# Design review: a nanobody against the HigA antidote protein

The target was a bacterial addiction module antidote protein of the HigA family.

Target sequence: MTDAPVTIGMRPPHPGVFIREEVLEPLDLSVAQAADALGVRRATLSDLVNGKAALSPEMALRIEKAFGMSMDTLLKMQAWFDACAMRDRSDQIAVKRFVPKASAQS

Starting nanobody, numbered sequentially rather than by an antibody scheme: QVQLVESGGGLVQAGGSLRLSCAASGSTSSIILYGWYRQAPGKQRELVAAIGGKSTISYADSVKGRFTISRGNAKNTVYLQMNSLSVEDTAVYYCAAITEIPESNYLYESDFDYWGQGTQVTVSS

The predicted pose of the binder on its target:
């Protein structure tokens, strides 16, 4: 039998928290200053960077335009975050694999 | 397209410290996270640390408390600070990056689609 490879668990980052940590903080920007640069309400950005709201495609584009962080990368990160959260709840979703009728009567 | 170049490897006495650097170039905005792998002679390559953002960090149990992964002020640089080194840490260390969504909450070698050439770390007793 083959041994399982050594690996580590990692929870995906919330894309809003990633934006605060890797974009806003290195630029020494407050949420208010960043919201102004993005052309959005401060409350909207605050919810995002505190992990309370999902990253929208429009916001991802604004961040790419203003700060140079890839919109595509941020949206992939949002998808990874959502997928892992849903996998944690898998047992709460009572759905069975659809099985087609392969031997239909003729 | 991403290129990763490691530096900082070398010979160090047991109990010593060493800091590895990884410089990324090319389409670096596509990188979701970085990892440091190591491969000792005759062993499987193992992930020792991974970083997405400064609060999104994971370590293998074998290096917790001794190794620290971080991102540099230059956004395309990742470091691995290795303290309290022992002979068992002797390996080629690889920087690696993920640009596509992993399929699970665990990071597998196949999730990393860009790799550096490796830098040798040798710990003498």
């Amino acid at each position: 039998m083959t041994d399982a490879p050594v690996t580590i668990g990692m929870r995906p980052p919330h894309p809003g928290v990633f934006i605060r940590e890797e974009v806003l903080e290195p630029l020494d920007l407050s949420v208010a200053q960043a919201a102004d640069a993005l052309g959005v309400r401060r409350a909207t950005l605050s919810d995002l960077v505190n992990g309370k709201a999902a990253l929208s495609p429009e916001m991802a584009l604004r961040i790419e335009k203003a700060f140079g962080m890839s919109m595509d990368t941020l949206l992939k990160m949002q998808a990874w975050f959502d997928a892992c959260a849903m996998r944690d709840r898998s047992d709460q979703i009572a759905v069975k694999r659809f099985v087609p009728k392969a031997s239909a009567q003729s | 397209q991403v290129q990763l170049v490691e530096s900082g490897g070398g010979l160090v006495q047991a109990g010593g410290s060493l800091r590895l650097s990884c410089a990324a170039s090319g389409s670096t905005s596509s990188i979701i996270l970085y990892g440091w792998y190591r491969q000792a002679p005759g062993k499987q390559r193992e992930l020792v640390a991974a970083i997405g953002g400064k609060s999104t960090i994971s370590y293998a149990d074998s290096v917790k408390g001794r190794f620290t992964i971080s991102r540099g002020n230059a956004k395309n640089t990742v470091y691995l600070q290795m303290n309290s080194l022992s002979v068992e840490d002797t390996a080629v260390y690889y920087c690696a990056a993920i640009t596509e969504i992993p399929e699970s909450n665990y990071l597998y070698e196949s999730d990393f689609d860009y790799w550096g050439q490796g830098t040798q770390v040798t710990v003498s007793s």

Nothing was measured in the laboratory; all structures and effects on binding are a model's predictions.

## 1. Ser58Asn/Glu103Phe

Ser58Asn/Glu103Phe left predicted binding essentially unchanged from the starting nanobody, which remained the template, the best design so far. In CDR2, Asn58 kept the serine's hydrogen bond to the backbone of target Gly9 and added contact with target Ile8. In CDR3, Phe103 exchanged a backbone hydrogen bond to target Arg87 for packing against the target's Ala79, Trp80 and Ala83. The extra nonpolar contact brought no net benefit, perhaps because binder Thr56 also lost its packing against target Met10.

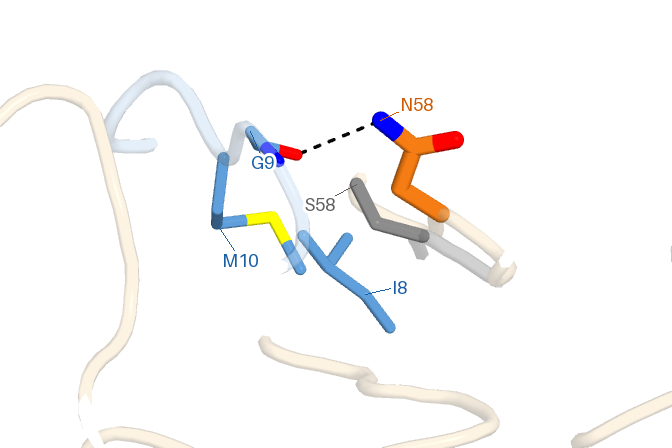
Ser58Asn beside target Ile8, Gly9 and Met10, with the old side chain gray, the new one orange and target residues blue. The close-ups each come from a single predicted structure, whose polar contacts are dashed; some don't hold up in repeat predictions, and the text doesn't count them.

## 2. Gly53Lys/Thr56Val/Tyr59Val

Predicted affinity decreased sharply with the CDR2 substitutions Gly53Lys/Thr56Val/Tyr59Val. In the template, Gly53 grazed target Phe18, Glu21 and Glu22, Thr56 rested against target Met10 and Pro13, and Tyr59 just reached target Ile8. The mutant could not be placed reliably on the target. Lysine might seem suited to the nearby glutamates, but there may have been no room for it.

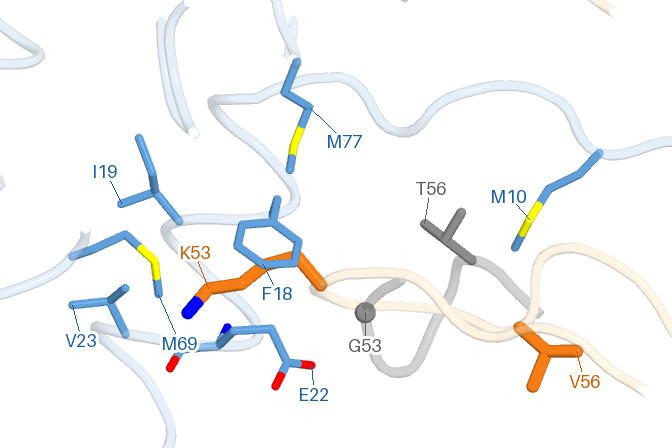
Gly53Lys/Thr56Val laid onto the template's pose, near target Met10, Phe18, Glu22 and Met77.

## 3. Ile101Phe/Asn105Ser/Tyr108Trp

By the model, the CDR3 mutant Ile101Phe/Asn105Ser/Tyr108Trp was about as likely to bind as the template and was not kept. Phe101 retained contact with target Lys76 and Trp80 and added Ala79, while Trp108 lay against target Thr7 as the tyrosine had. Ser105 lost the asparagine's contacts with target Cys84 and Asp88 but preserved its backbone hydrogen bond with target Met10, suggesting that the main chain mattered more here.

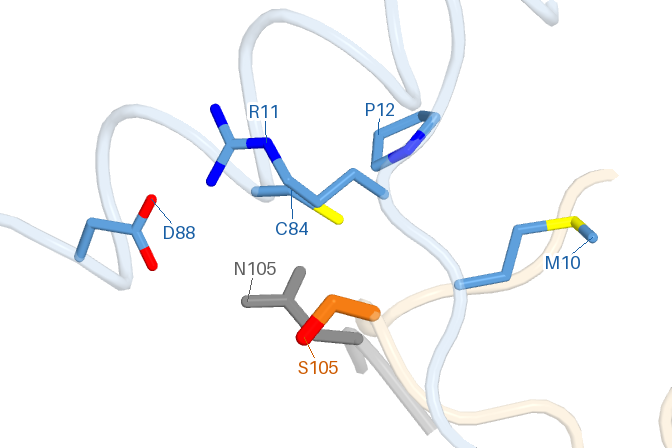
Asn105Ser with target Met10, Cys84 and Asp88.

## 4. Gly53Ser/Glu103Phe/Tyr108Arg

Gly53Ser/Glu103Phe/Tyr108Arg made no appreciable difference to predicted affinity, so the template stood. Where glycine had made only faint contact, Ser53 hydrogen-bonded to target Glu21 and packed against Glu22, so a small polar side chain appeared to fit. Phe103 again met target Ala79, Trp80 and Ala83, this time keeping the backbone bond to Arg87. Arg108 gave up most of the tyrosine's contact with target Thr7.

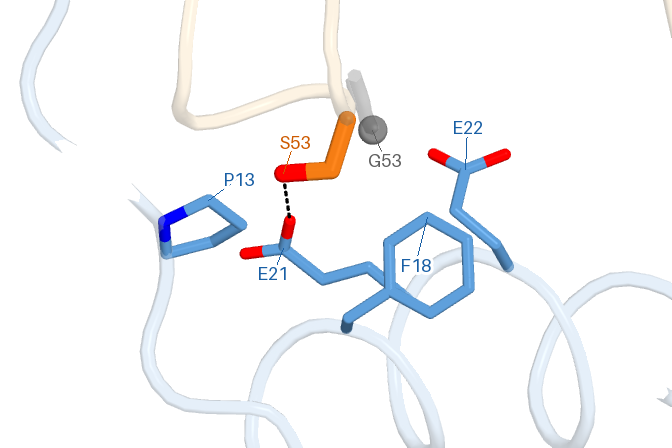
Gly53Ser among target Pro13, Phe18, Glu21 and Glu22.

## 5. Leu33Thr/Thr99Asn/Leu107Gly

With Leu33Thr/Thr99Asn/Leu107Gly, predicted binding was greatly reduced, and no dependable complex emerged. Leu33 in CDR1 and Leu107 in CDR3 had both packed against target Met10. Leu33 had also met target Trp80, and the Leu107 backbone had bonded to target Thr7 and Ile8. Removing both leucines probably stripped hydrophobic cover from the methionine, although replacing Thr99, whose backbone had bonded to target Lys76, may have contributed.

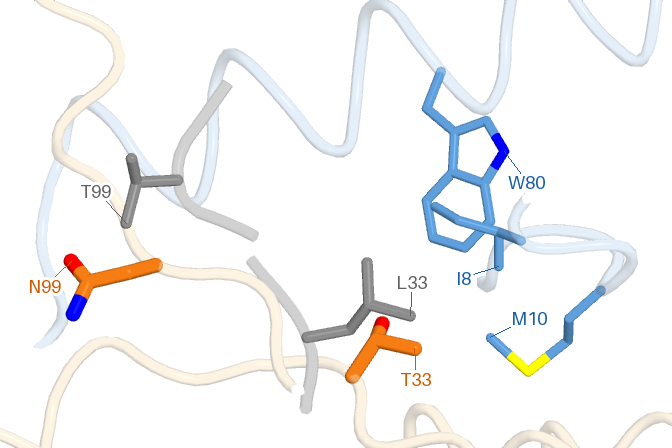
Leu33Thr/Thr99Asn with target Ile8, Met10 and Trp80.

## 6. Ser30Gln/Gly53Lys/Asn105Ile

The model rated Ser30Gln/Gly53Lys/Asn105Ile far less likely to bind and left its position on the target uncertain. Ser30 in CDR1 had only skimmed target Thr73. Isoleucine could not reproduce the hydrogen bond from the Asn105 side chain to target Asp88, but mutant 3 had tolerated that loss. Crowding by Lys53, or by the branched Ile105 beside target Met10, seemed more plausible.

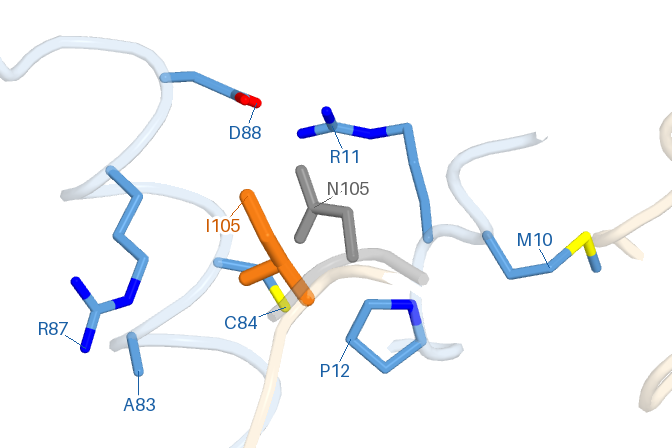
Asn105Ile near target Met10, Cys84, Arg87 and Asp88.

## 7. Gly53Leu/Ser55Gln/Pro102Met

Gly53Leu/Ser55Gln/Pro102Met produced a large decrease in predicted affinity, with no trustworthy bound structure. In the template, Ser55 had hydrogen-bonded to target Glu21 through both backbone and side chain, and Pro102 had lain against target Trp80. Larger residues at binder positions 53 and 55 may have pushed CDR2 off the target helix, while losing proline may have loosened CDR3.

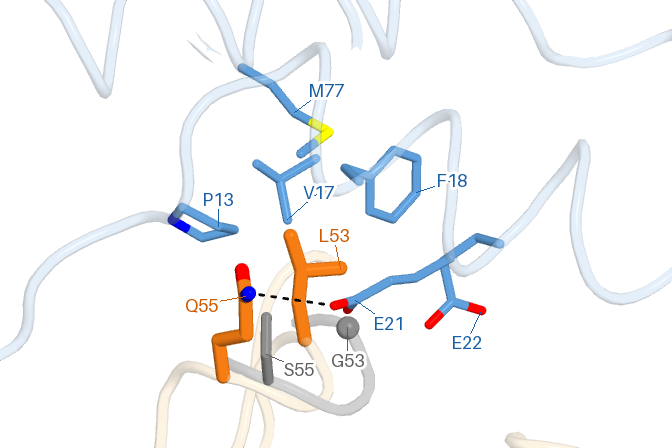
Gly53Leu/Ser55Gln beside target Val17, Phe18, Glu21 and Glu22.

## 8. Ser55Thr/Thr99Met/Leu107Asp

Predicted binding was severely reduced for Ser55Thr/Thr99Met/Leu107Asp, and its contacts could not be established. Aspartate introduced a charge where Leu107 had covered target Met10, a poor match for a nonpolar partner. That was only one possible cause, since Thr55 added a branch at the position bonded to target Glu21, and Met99 replaced the residue whose backbone had engaged target Lys76.

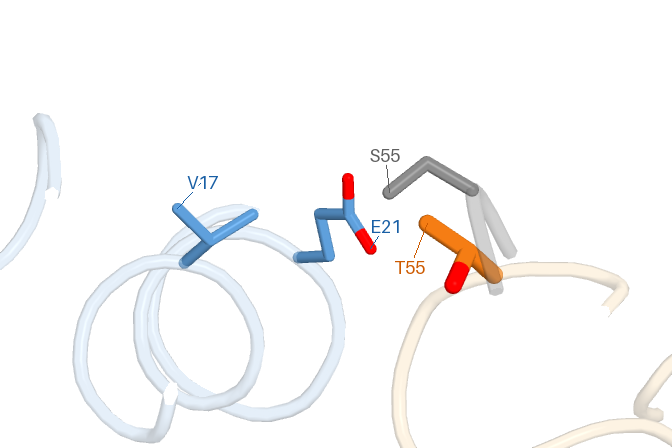
Ser55Thr laid onto the template's pose, with target Val17 and Glu21.

## 9. Ile32Leu/Ala50Asp/Pro102Tyr

Ile32Leu/Ala50Asp/Pro102Tyr was less likely to bind, by the model, which found no convincing arrangement for it. Ile32 in CDR1 and Pro102 in CDR3 had both leaned on target Trp80, and Ala50 in CDR2 had touched target Met10. Burying an aspartate beside the methionine may again have been costly, though reshaped packing around the tryptophan could equally explain the result.

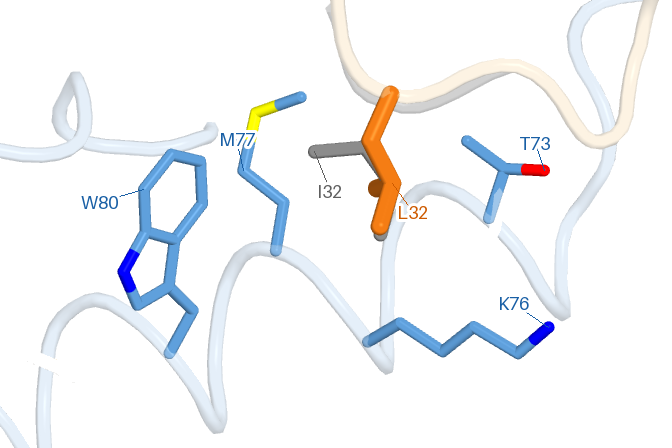
Ile32Leu with target Thr73, Lys76, Met77 and Trp80.

## 10. Lys54Ala/Ile101Val

Predicted affinity increased with Lys54Ala/Ile101Val, which became the template. Ala54 retained only slight contact with target Glu21, giving up the lysine's salt bridge to target Glu25 and backbone bond to Glu22. Val101 stayed against target Lys76 and Trp80 and also reached Met77.

Elsewhere, binder Ile32 shifted from target Trp80 to Thr73, and the backbone of binder Ser104 gained a bond to Trp80. Binder Leu33 lost contact with that tryptophan, and binder Ser29 lost its bond to target Thr73. The smaller valine may have seated better against this helix, but neither substitution was tested alone.

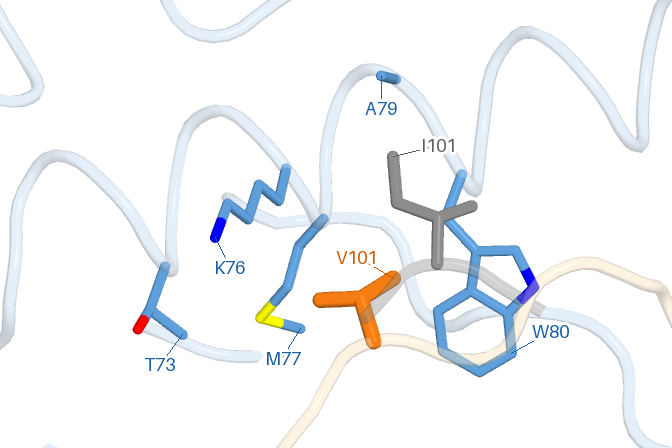
Ile101Val beside target Lys76, Met77 and Trp80.

## 11. Ile31Glu/Pro102Gln/Asn105Phe

Against the new template, Ile31Glu/Pro102Gln/Asn105Phe showed greatly reduced predicted binding and no reliable placement. Ile31 in CDR1 had brushed target Phe18 and Pro102 had packed against target Trp80, so both substitutions put polar groups near aromatic rings. Asn105 had paired with the backbone of target Met10 while touching Cys84, in a space that may have been too tight for phenylalanine.

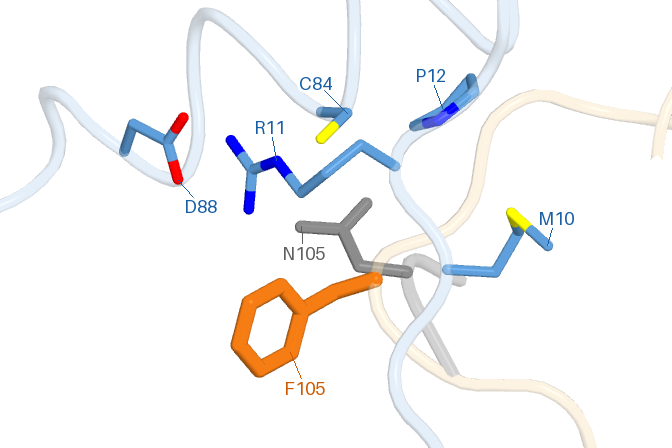
Asn105Phe laid onto the template's pose, near target Met10, Pro12 and Cys84.

## 12. Gly53Arg/Ala54His

Gly53Arg/Ala54His was much less likely to bind, according to the model, and yielded no credible complex. Both original residues had lightly touched target Glu21, with Gly53 also near target Glu22. Because binder position 54 had previously accommodated lysine, bulk at position 53 was the likelier problem, despite arginine's complementary charge.

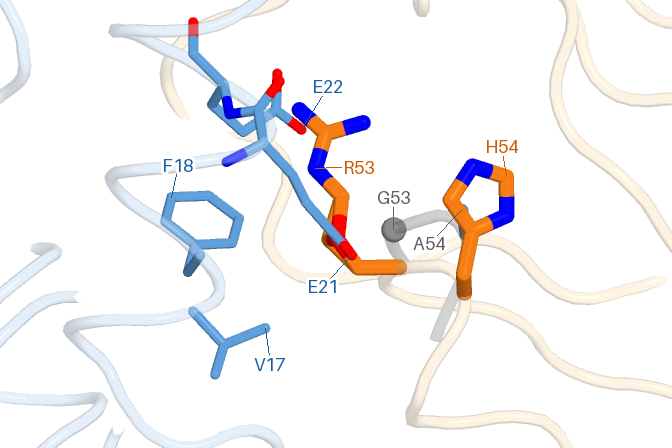
Gly53Arg/Ala54His with target Val17, Phe18, Glu21 and Glu22.

## 13. Gly52Ala/Ser58Ala/Tyr106Glu

Gly52Ala/Ser58Ala/Tyr106Glu produced a large increase in predicted affinity and was carried forward as the template. Gly52 had scarcely reached target Glu22, whereas Ala52 packed against target Pro13. Ala58 traded a hydrogen bond to the backbone of target Gly9 for contact with Met10, and binder Ala54 settled against target Glu21. In CDR3, Glu106 replaced the tyrosine's packing against target Gly9 with a hydrogen bond to Thr7. The alanine methyl groups plausibly filled small nonpolar gaps without crowding CDR2, although the gain belonged to the substitutions as a set.

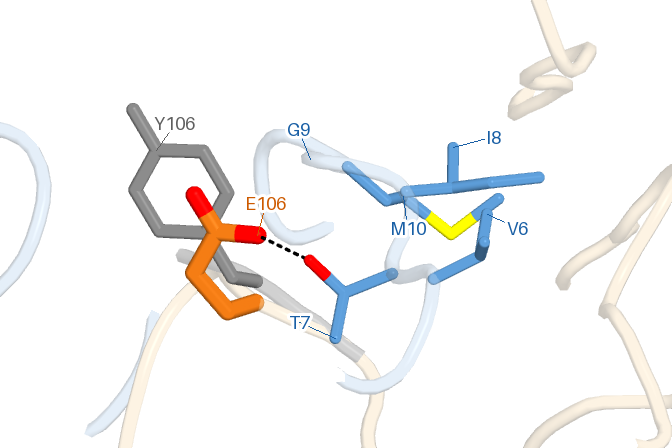
Tyr106Glu alongside target Thr7, Ile8 and Gly9.

## 14. Gly53Phe/Ser55Thr

With Gly53Phe/Ser55Thr, predicted affinity decreased steeply. The Gly53 backbone had bonded to target Glu22 in this template; Phe53 instead packed against target Phe18 and Met77. Thr55 lost the serine's hydrogen bonds to target Glu21, and binder Ala52, Ala54 and Ala58 all lost their packing. The ring appeared to find a hydrophobic patch at the cost of displacing the rest of CDR2, and new contacts with target Trp80 and Arg87 did not compensate.

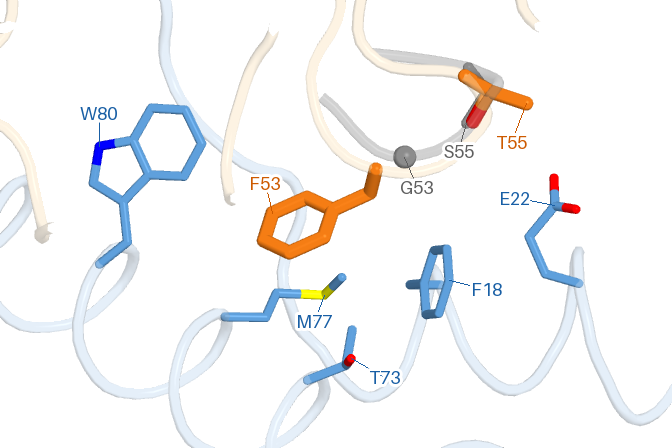
Gly53Phe/Ser55Thr with the old binder laid onto the new pose, near target Phe18, Glu22 and Met77.

## 15. Gly53Arg/Val101Trp

The model judged Gly53Arg/Val101Trp far less likely to bind and could not settle on a bound structure. Arginine again replaced the glycine next to target Glu22. Tryptophan may have overfilled the valine's site against target Lys76, Met77 and Trp80, but phenylalanine had been tolerated there in mutant 3, making Arg53 the stronger suspect.

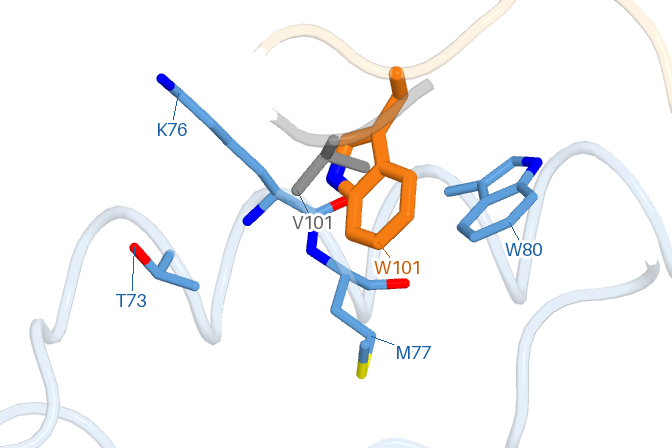
Val101Trp among target Thr73, Lys76, Met77 and Trp80.

## 16. Gly53His/Tyr59Phe

Gly53His/Tyr59Phe strongly reduced predicted binding. Phe59, like the tyrosine, hardly contacted target Ile8. His53 packed against target Phe18 and Glu21 but lost the backbone bond to Glu22. Binder Ala54 and the Ser55 backbone disengaged from target Glu21, as did binder Leu33 from target Met10. These losses again suggested that a large residue at position 53 disturbed the surrounding interface.

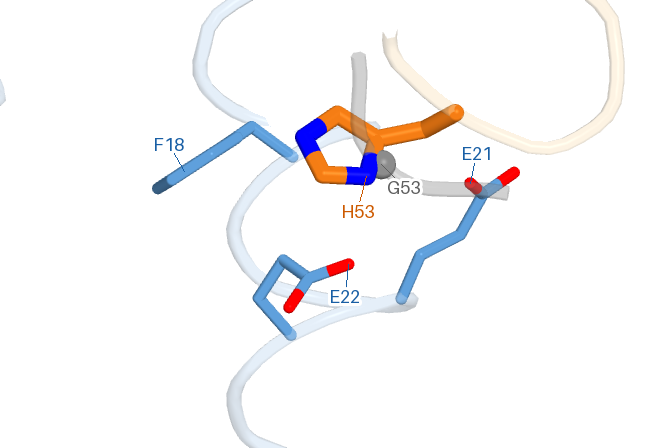
Gly53His beside target Phe18, Glu21 and Glu22.

## 17. Asn105Asp/Glu106Tyr

Predicted binding was about the same with Asn105Asp/Glu106Tyr, and the template was retained. Asp105 kept the contacts with target Met10 and Cys84 and added a salt bridge to Arg87. The restored Tyr106 packed along target Thr7, Ile8 and Gly9 instead of hydrogen-bonding to Thr7. This hinted that Glu106 had not been essential to the gain in mutant 13, although the new salt bridge could have masked its loss.

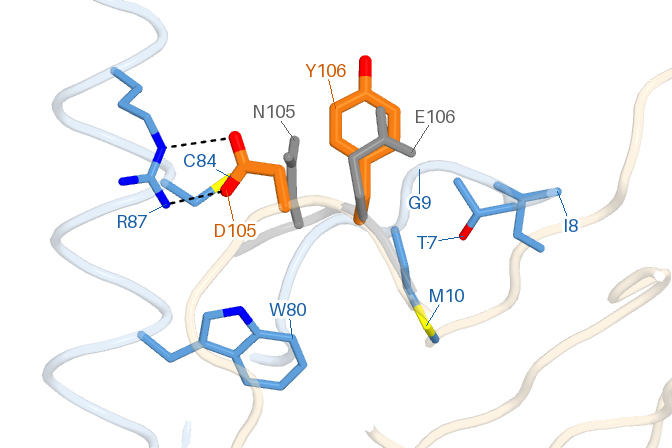
Asn105Asp/Glu106Tyr with target Thr7, Gly9, Met10, Cys84 and Arg87.

## 18. Leu33Ile/Tyr108Arg/Asp111Tyr

Leu33Ile/Tyr108Arg/Asp111Tyr improved predicted binding and became the template. Ile33 packed against target Met10 as leucine had, Arg108 loosened the contact with target Thr7, and CDR3 position 111 made no persistent contact before or after. Binder Asn105 left target Cys84 and hydrogen-bonded to target Trp80, while binder Ser104 lost its bond to that residue. These contacts did not clearly explain the improvement.

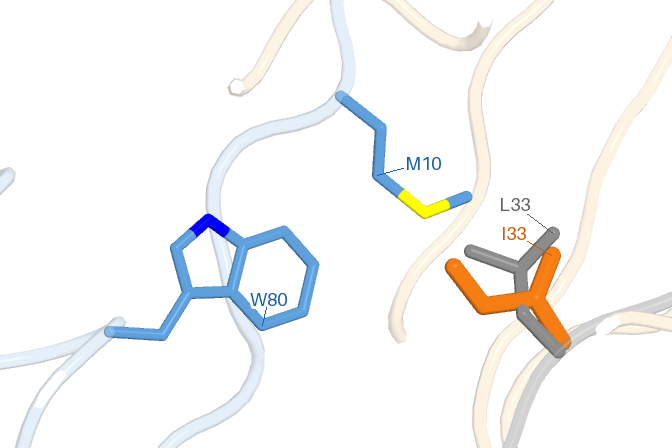
Leu33Ile with target Met10 and Trp80.

## The resulting design and what the target wants

Mutant 18 was the best design overall, far more likely to bind than the starting nanobody by the model, with a confidently predicted interface. It combined Lys54Ala/Ile101Val, Gly52Ala/Ser58Ala/Tyr106Glu and Leu33Ile/Tyr108Arg/Asp111Tyr.

Final sequence: QVQLVESGGGLVQAGGSLRLSCAASGSTSSIIIYGWYRQAPGKQRELVAAIAGASTIAYADSVKGRFTISRGNAKNTVYLQMNSLSVEDTAVYYCAAITEVPESNELRESYFDYWGQGTQVTVSS

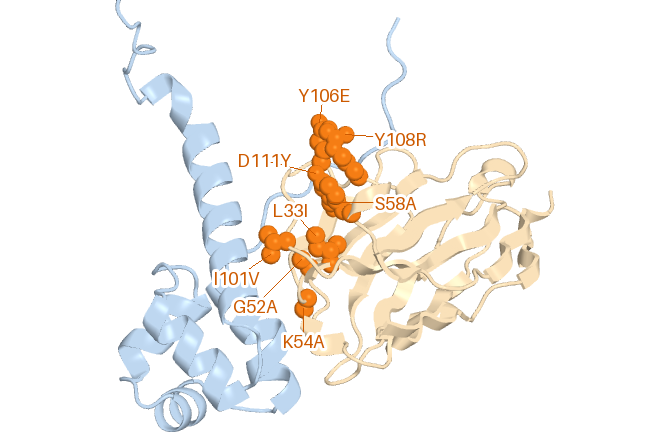
The final complex, with the target pale blue, the binder pale orange and side chains that differ from the start as orange spheres.

Substitutions always came in groups, so preferences at single positions are inferences. Around the target loop from Ile8 to Pro13, the predictions favored nonpolar packing and backbone pairing. Binder Ile33, Thr56, Ala58 and Leu107 surrounded target Met10, framework Leu47 and Ala60 met target Ile8, and binder Ala52 and Thr56 covered target Pro13. The backbones of binder Asn105 and Leu107 paired with target Met10 and Ile8, respectively. Position 105 accepted the small polar residues asparagine, serine and aspartate.

At target Glu21 and Glu22, the predictions favored a compact CDR2, with glycine or at most serine at 53, alanine at 54 and serine at 55, supported by a salt bridge from framework Arg71. On the target helix from Thr73 to Trp80, they favored modest hydrophobic side chains, supplied by binder Ile32, Val101 and Pro102.

The clearest thing to avoid was bulk at binder position 53: every residue larger than serine accompanied a large decrease in predicted affinity. Less directly, the predictions argued against aspartate beside target Met10 at binder positions 50 or 107, large hydrophobic residues at 105, and replacing binder Ser55, Pro102 or Leu107. Overall, they favored the close fit of small side chains over added aromatic contacts or salt bridges.